# Editing a minibinder against a Geobacillus core-binding domain

The starting binder covered the C-terminal end of its target, a core-binding (CB) domain-containing protein from Geobacillus sp. WSUCF-018B. This surface consisted of a loop and a short helix rich in hydrophobic side chains. Every structure and binding effect described here was computed, not measured.

Target: MMKNIEKDSLLLSQVIPYFHEWLKTRGMREATLRGYKMDINQFQKWLAARSNGPIFVNEINRQHIEGFVHYLTHERKCKPRTINRKINAMSTFFNFLKKKKIVEENPLEDFERVKVPDSERIYLTKEEIEAIIKSM

Starting binder: SGEWAEKRSNFEQVKDLPPPEIAEFMREVYLQRRAAAGGRGGETDEQIAARARVLAQQIFDNADQLAPYFDEKDAEIAAQ

Computed backbone of the complex, before any changes:
Amino acid sequence: MMKNIEKDSLLLSQVIPYFHEWLKTRGMREATLRGYKMDINQFQKWLAARSNGPIFVNEINRQHIEGFVHYLTHERKCKPRTINRKINAMSTFFNFLKKKKIVEENPLEDFERVKVPDSERIYLTKEEIEAIIKSM
Amino acid sequence: SGEWAEKRSNFEQVKDLPPPEIAEFMREVYLQRRAAAGGRGGETDEQIAARARVLAQQIFDNADQLAPYFDEKDAEIAAQ
């Protein structure tokens, strides 16, 4: 599918639509697709505000990820669950790029999620846990 | 039993994945189960994919509560 894409020169803006089309082929619900689009667009905008020029996907590294998480935490004051959802969206995006050999590494590889306070947790009953496991 | 071992293995393979990757994994599991049953059952490919997405979100949201349950059950079985 993507074997003809030049791996060293791709702009973030060029690959984002490609990822969204790939997600559509995987049967994602519309709300999930919208969420990924919003999350990745927010990251793109944050990078653009820090960049003196075009943003190449192969130049995005762990320091950029750490800076974005810091921004979400301290400037946007997002809740931990929201930050983790955005981290997961970005990890899915970079895994896609890695599978397509557009990037060599996922900069979110082994990236630690933000701790979620107990006040945000939804605690399940034993019956609810067993229902989930039954579906597996 | 073999059913429990499969569920434990599936959990271990997906517990650290984001929801779309869990959904892809579980969709393939469900498709293999349908094929093994000779294609019987009323579920379409789209229904299977939808069920996998619901499960994927549940696993992702609750992995921290599911993991101890699996460990406790394994210990109970080993103690028998």

The 80-residue binder gripped the target's Ile129, Ile132 and Ile133 with its third helix, while all three helices gathered around the target's terminal Met136. Each mutant was built from the best design so far, called the current lead.

## 1. Y30F and A35R

The binder's Tyr30 hydrogen-bonded to the backbone of target Ser135, while Ala35 had no lasting contact. Given Y30F and A35R, the model expected unaltered binding, and neither was kept. Phe30, lacking the hydroxyl, only grazed Ser135 and Met136, and Arg35 found no partner. The hydrogen bond seemed dispensable at this stage.

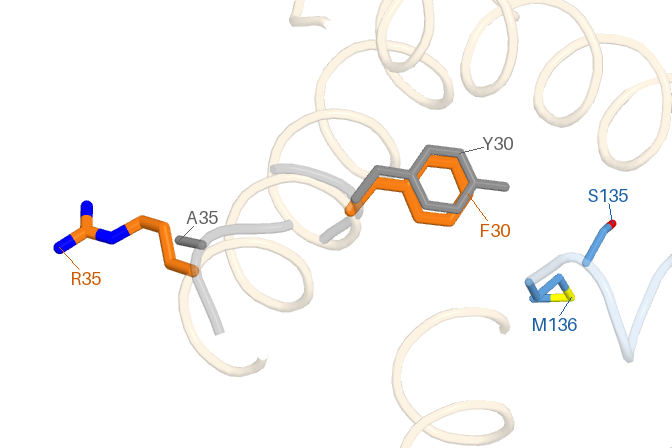
Y30F and A35R with target Ser135 and Met136, showing old side chains in gray, new ones in orange and target residues in blue. The close-ups each come from a single predicted structure, whose polar contacts are dashed; the discussion ignores those that don't recur across predictions.

## 2. R53Y and Q57E

Neither Arg53 nor Gln57, on the binder's third helix, engaged the target consistently. Applied together, R53Y and Q57E yielded a tighter predicted binder, which became the current lead.

The binder shifted. Tyr53 lay against target Gly35, Met38 and Asp39, hydrogen-bonding to the last. Glu57 rested on target Thr82 and formed a salt bridge with Lys86, despite the like charge of nearby Asp39. On the binder's second helix, Pro19, Pro20 and Glu24 reached target Arg85, Ala31 and Arg34, respectively. The broader interface probably explained the gain, which belonged to the edits jointly.

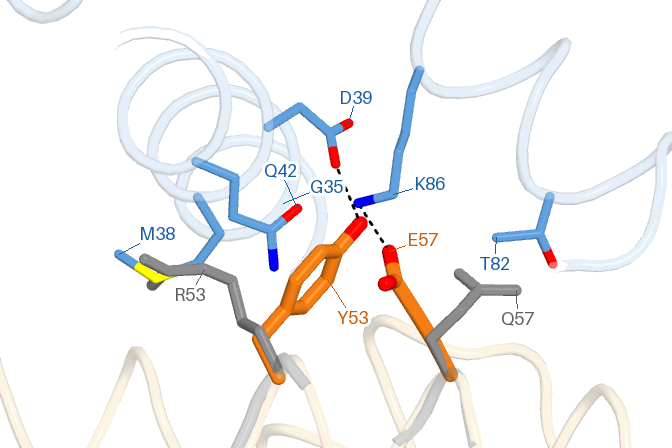
R53Y and Q57E with target Gly35, Met38, Asp39, Gln42, Thr82 and Lys86, the old binder overlaid on the new pose.

## 3. Y53N

The binder's Tyr53 spanned target Gly35, Met38 and Asp39. With Y53N, the binder was likely poorer than the current lead, and the edit was dropped. The pose moved, taking Asn53 to target Gly27 and Met28 and breaking binder Glu24's salt bridge with Arg34. A small amide apparently could not replace the ring's broad packing surface.

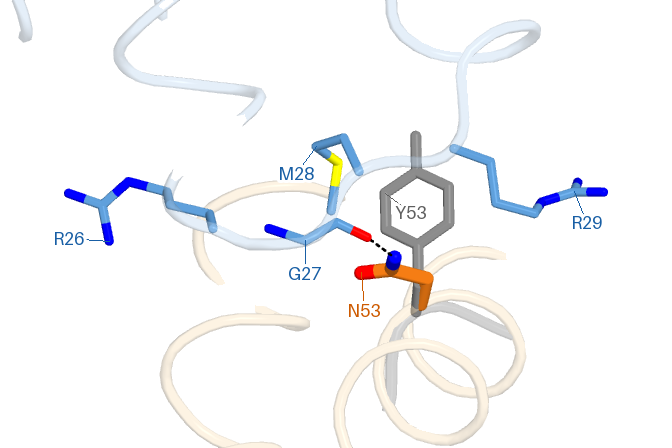
Y53N with target Arg26, Gly27, Met28 and Arg29, the old binder overlaid on the new pose.

## 4. R27L and R33Q

The binder's Arg27 sat near the like-charged target Arg34, and Arg33 hydrogen-bonded to the backbone of target Met136. Against the current lead, R27L and R33Q were predicted to weaken binding, and both were discarded. Neither replacement held a contact. Losing Arg33's bond may have outweighed any relief from repulsion, though the edits were not tested separately.

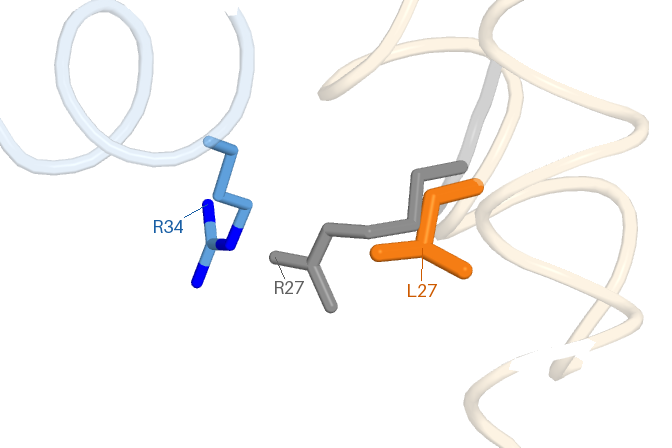
R27L with target Arg34.

## 5. P19V and E57T

The binder's Pro19 leaned on target Arg85, while Glu57 met Thr82 and paired with Lys86. Given P19V and E57T, the model expected diminished binding, so the lead stood. The binder shifted, and neither new residue stayed in contact. Threonine, short and uncharged, could not preserve the salt bridge, a plausible part of the cost.

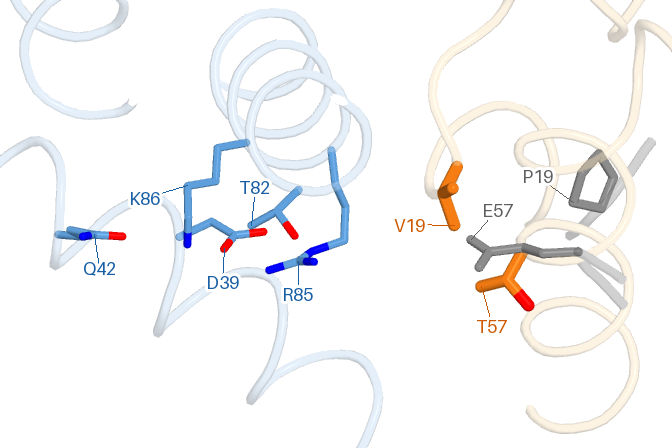
E57T and P19V with target Asp39, Gln42, Thr82, Arg85 and Lys86.

## 6. L55K and E57R

The binder's Leu55 nestled against target Ser135 and Met136, and Glu57 paired with target Lys86. L55K and E57R yielded a far looser predicted binder and were rejected. No reliable pose emerged, so contacts could not explain the result. Charging a hydrophobic position and facing lysine with arginine were both plausible liabilities.

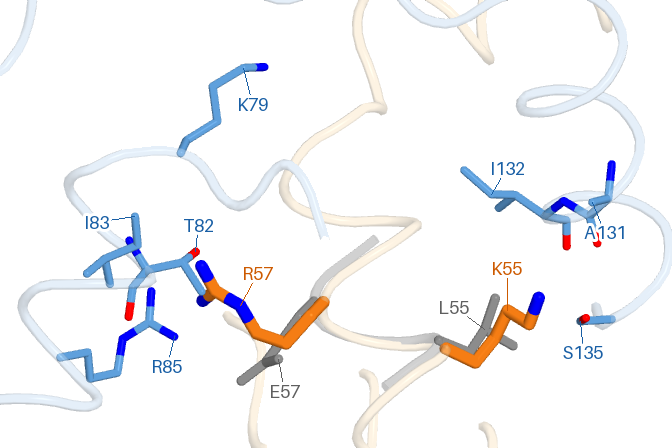
L55K and E57R overlaid on the earlier pose, with target residues including Thr82, Arg85, Ile132 and Ser135.

## 7. F11Y and L55S

The binder's Phe11 and Leu55 both touched target Met136, and Leu55 also met Ser135. F11Y with L55S likely made a poorer binder than the current lead, and neither was retained. Tyr11 still reached Met136, whereas Ser55 left it and hydrogen-bonded to Ser135. That bond may have been poor compensation for leucine's hydrophobic packing.

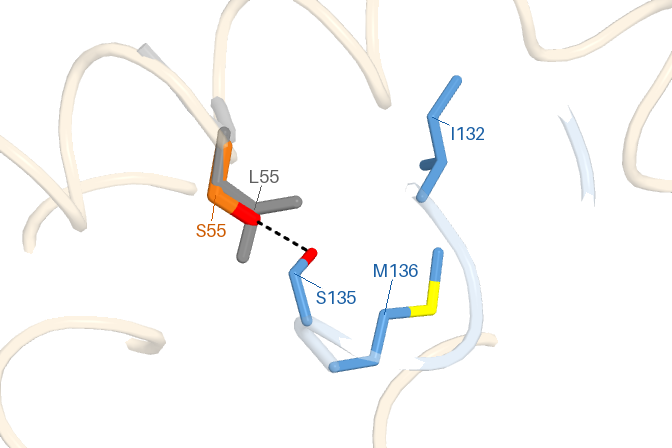
L55S with target Ile132, Ser135 and Met136.

## 8. A50E

Ala50, on the binder's third helix, only brushed target Met38. Against the current lead, A50E was predicted to make a far better binder, and it was carried forward. Glu50 lay along Met38, hydrogen-bonded to target Asn41 and formed a salt bridge with Lys45. Glutamate probably suited this spot because its methylene groups could cover methionine while its carboxylate reached polar partners beyond.

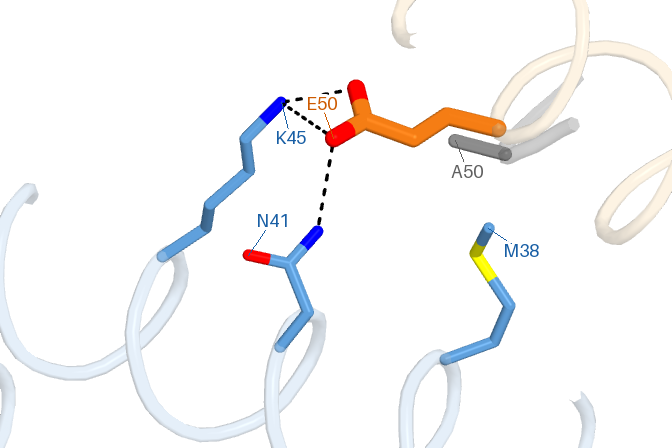
A50E with target Met38, Asn41 and Lys45.

## 9. N10Q and V54L

The binder's Asn10 now just skimmed target Met136, as Val54 did target Gln42 and Arg76. Given N10Q and V54L, the model expected improved binding, and this mutant became the current lead. Both new side chains remained marginal contacts. Elsewhere, binder Gln65 and Leu66 settled against target Ile129, while Phe11 left Met136. A subtle reseating was possible, but the contacts gave no clear explanation.

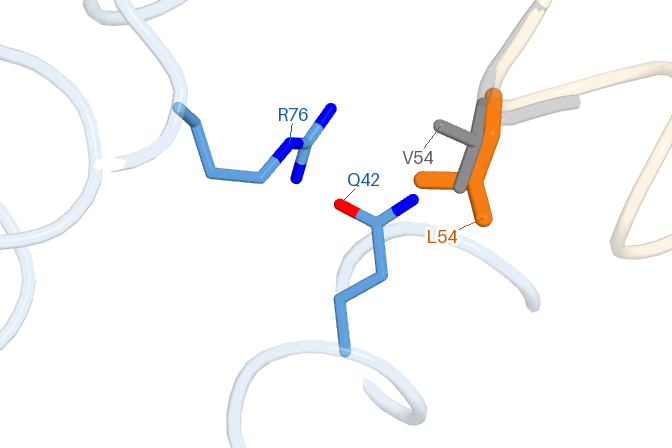
V54L with target Gln42 and Arg76.

## 10. F70Y

The binder's Phe70 pressed against target Ile133 and Met136. Applied alone, F70Y yielded a far looser predicted binder and was dropped. Tyr70 kept Ile133 but lost Met136, as did binder Lys7, and Gln65 and Leu66 slipped off target Ile129. This hydrophobic site apparently had little tolerance for an added hydroxyl.

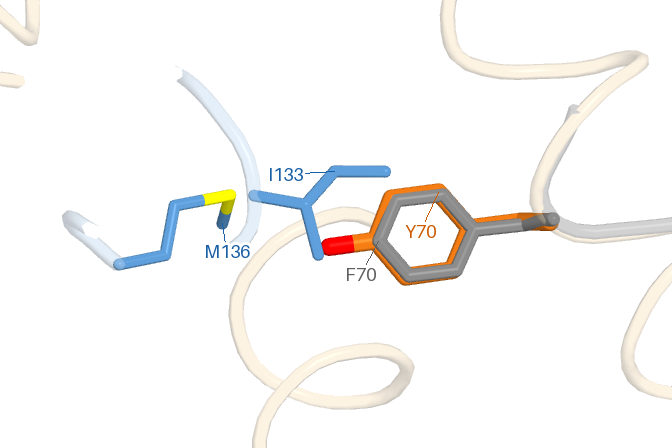
F70Y with target Ile133 and Met136.

## 11. P19S and E46D

The binder's Pro19 rested on target Arg85, and Glu46 grazed target Met38. With P19S and E46D, the binder was likely on par with the current lead, which stayed. Ser19 scarcely reached Arg85 and Asp46 had no lasting contact, but binder Pro20 took up packing against Arg85. Both edited positions seemed peripheral, casting more suspicion on E57T in mutant 5.

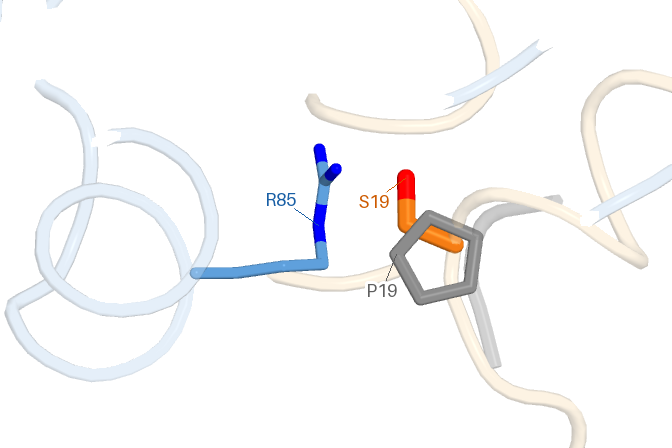
P19S with target Arg85.

## 12. L55Y and Q58M

The binder's Leu55 met target Ser135 and Met136, and Gln58 met target Ile132. Against the current lead, L55Y and Q58M were predicted to leave a far poorer binder, and neither was kept. Met58 retained Ile132, while Tyr55 touched Ile132 and Ser135 but missed Met136. The bulky ring may have fitted badly, although Q58M could have contributed.

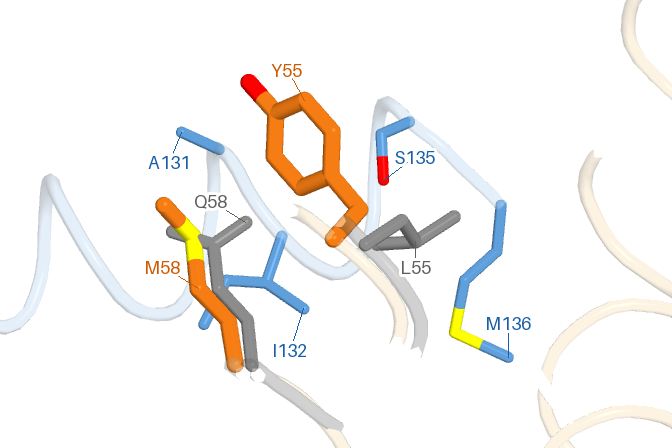
L55Y and Q58M with target Ala131, Ile132, Ser135 and Met136.

## 13. E50F and Y69D

The binder's Glu50 engaged target Met38 and Lys45. Tyr69 lay across target Lys126, Ile129, Glu130 and Ile133, hydrogen-bonding to Glu130. Given E50F and Y69D, the model expected greatly diminished binding, and the pair was rejected. The pose was too uncertain to interpret. Phenylalanine could not form a salt bridge, and aspartate would have swapped a broad ring for a negative charge near Glu130, so either might have hurt.

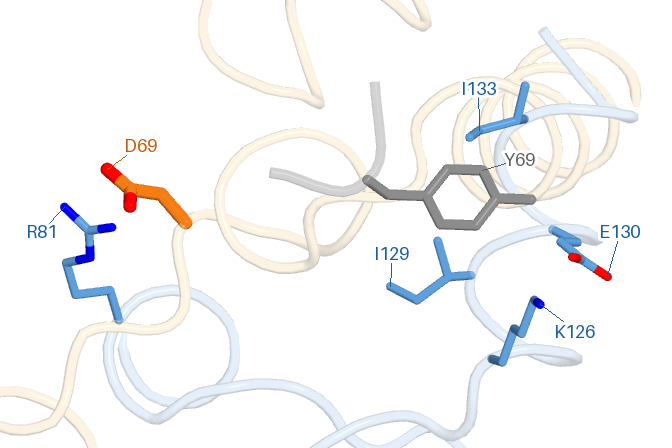
Y69D overlaid on the earlier pose, with target Arg81, Lys126, Ile129, Glu130 and Ile133.

## 14. E24W and L55Y

The binder's Glu24 formed a salt bridge with target Arg34, while Leu55 touched target Ser135 and Met136. E24W and L55Y yielded a far looser predicted binder, leaving the lead unchanged. Trp24 lay against Arg34 without the charge pairing, and Tyr55 again missed Met136. The repeated loss implicated Tyr55, without isolating it.

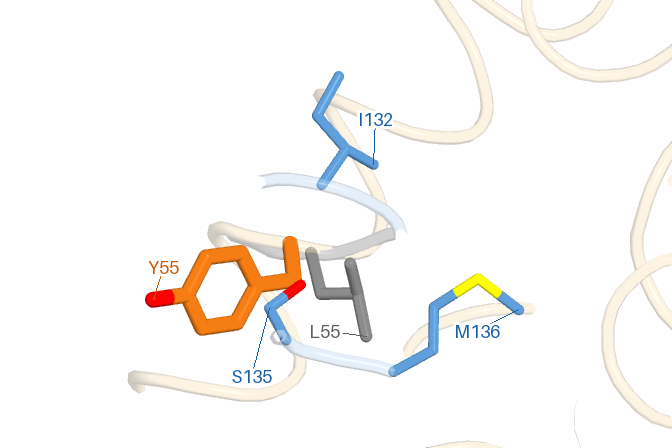
L55Y with target Ile132, Ser135 and Met136.

## 15. L54I

The binder's Leu54 lightly touched target Gln42 and Arg76. With L54I, the binder was likely poorer than the current lead, so leucine stayed. Ile54 made the same faint contacts, which left the loss unexplained. Helices generally favor leucine over β-branched isoleucine and valine, a preference that would also fit mutant 9.

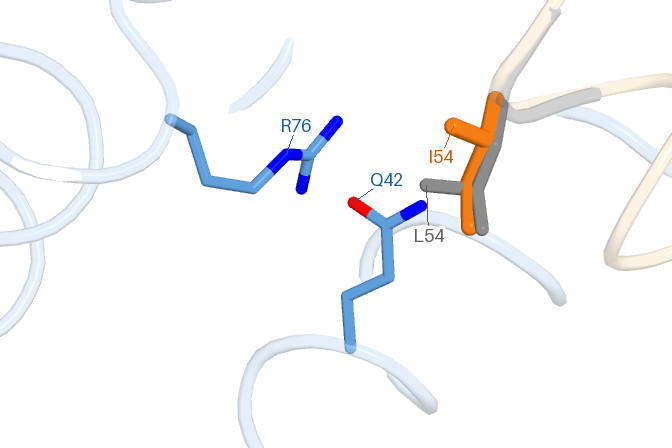
L54I with target Gln42 and Arg76.

## 16. Y30F and E50A

The binder's Tyr30 bonded to the backbone of target Ser135, and Glu50 engaged target Met38 and Lys45. Against the current lead, Y30F and E50A were predicted to leave a far poorer binder, and both were discarded. Phe30 lost the hydrogen bond, Ala50 lost the salt bridge, and binder Phe70 left target Met136. Since Y30F had seemed tolerated in mutant 1 and this undid mutant 8, E50A was the likelier cause.

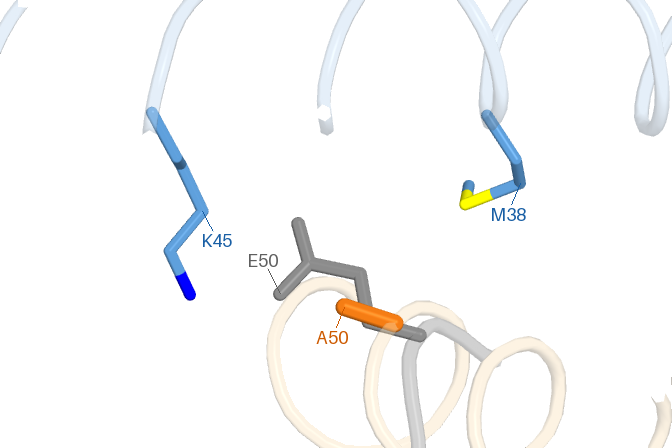
E50A with target Met38 and Lys45.

## What the target wants from a binder

The best design was mutant 9, carrying N10Q, A50E, R53Y, V54L and Q57E. It had a confidently modelled interface and was predicted to bind far better than the starting binder.

Final binder: SGEWAEKRSQFEQVKDLPPPEIAEFMREVYLQRRAAAGGRGGETDEQIAERAYLLAEQIFDNADQLAPYFDEKDAEIAAQ

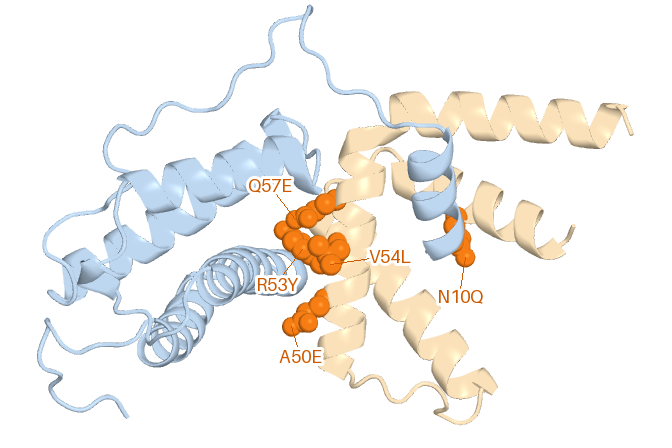
The final complex, with the target in pale blue, the binder in pale orange and side chains changed from the start as orange spheres.

The predictions favored a binder that held the target's hydrophobic C-terminus while reaching across to its other helices. At the terminus, they favored Phe70 and probably Leu55 against target Met136. Binder Leu66 and Tyr69 covered the neighboring isoleucines, and Arg33 bonded to the terminal backbone, though none was tested alone.

Farther along the interface, they favored tyrosine at binder position 53, over target Gly35, Met38 and Asp39, and glutamate at 50, facing Met38 and Lys45. Glu57 probably helped by pairing with target Lys86 and, in the final model, Arg76. Leucine was preferred at 54.

The predictions argued against adding a hydroxyl at binder position 70, shrinking Tyr53 to asparagine or removing Glu50. Less directly, they disfavored charged, small polar or aromatic replacements for Leu55, and the loss of negative charge at 57.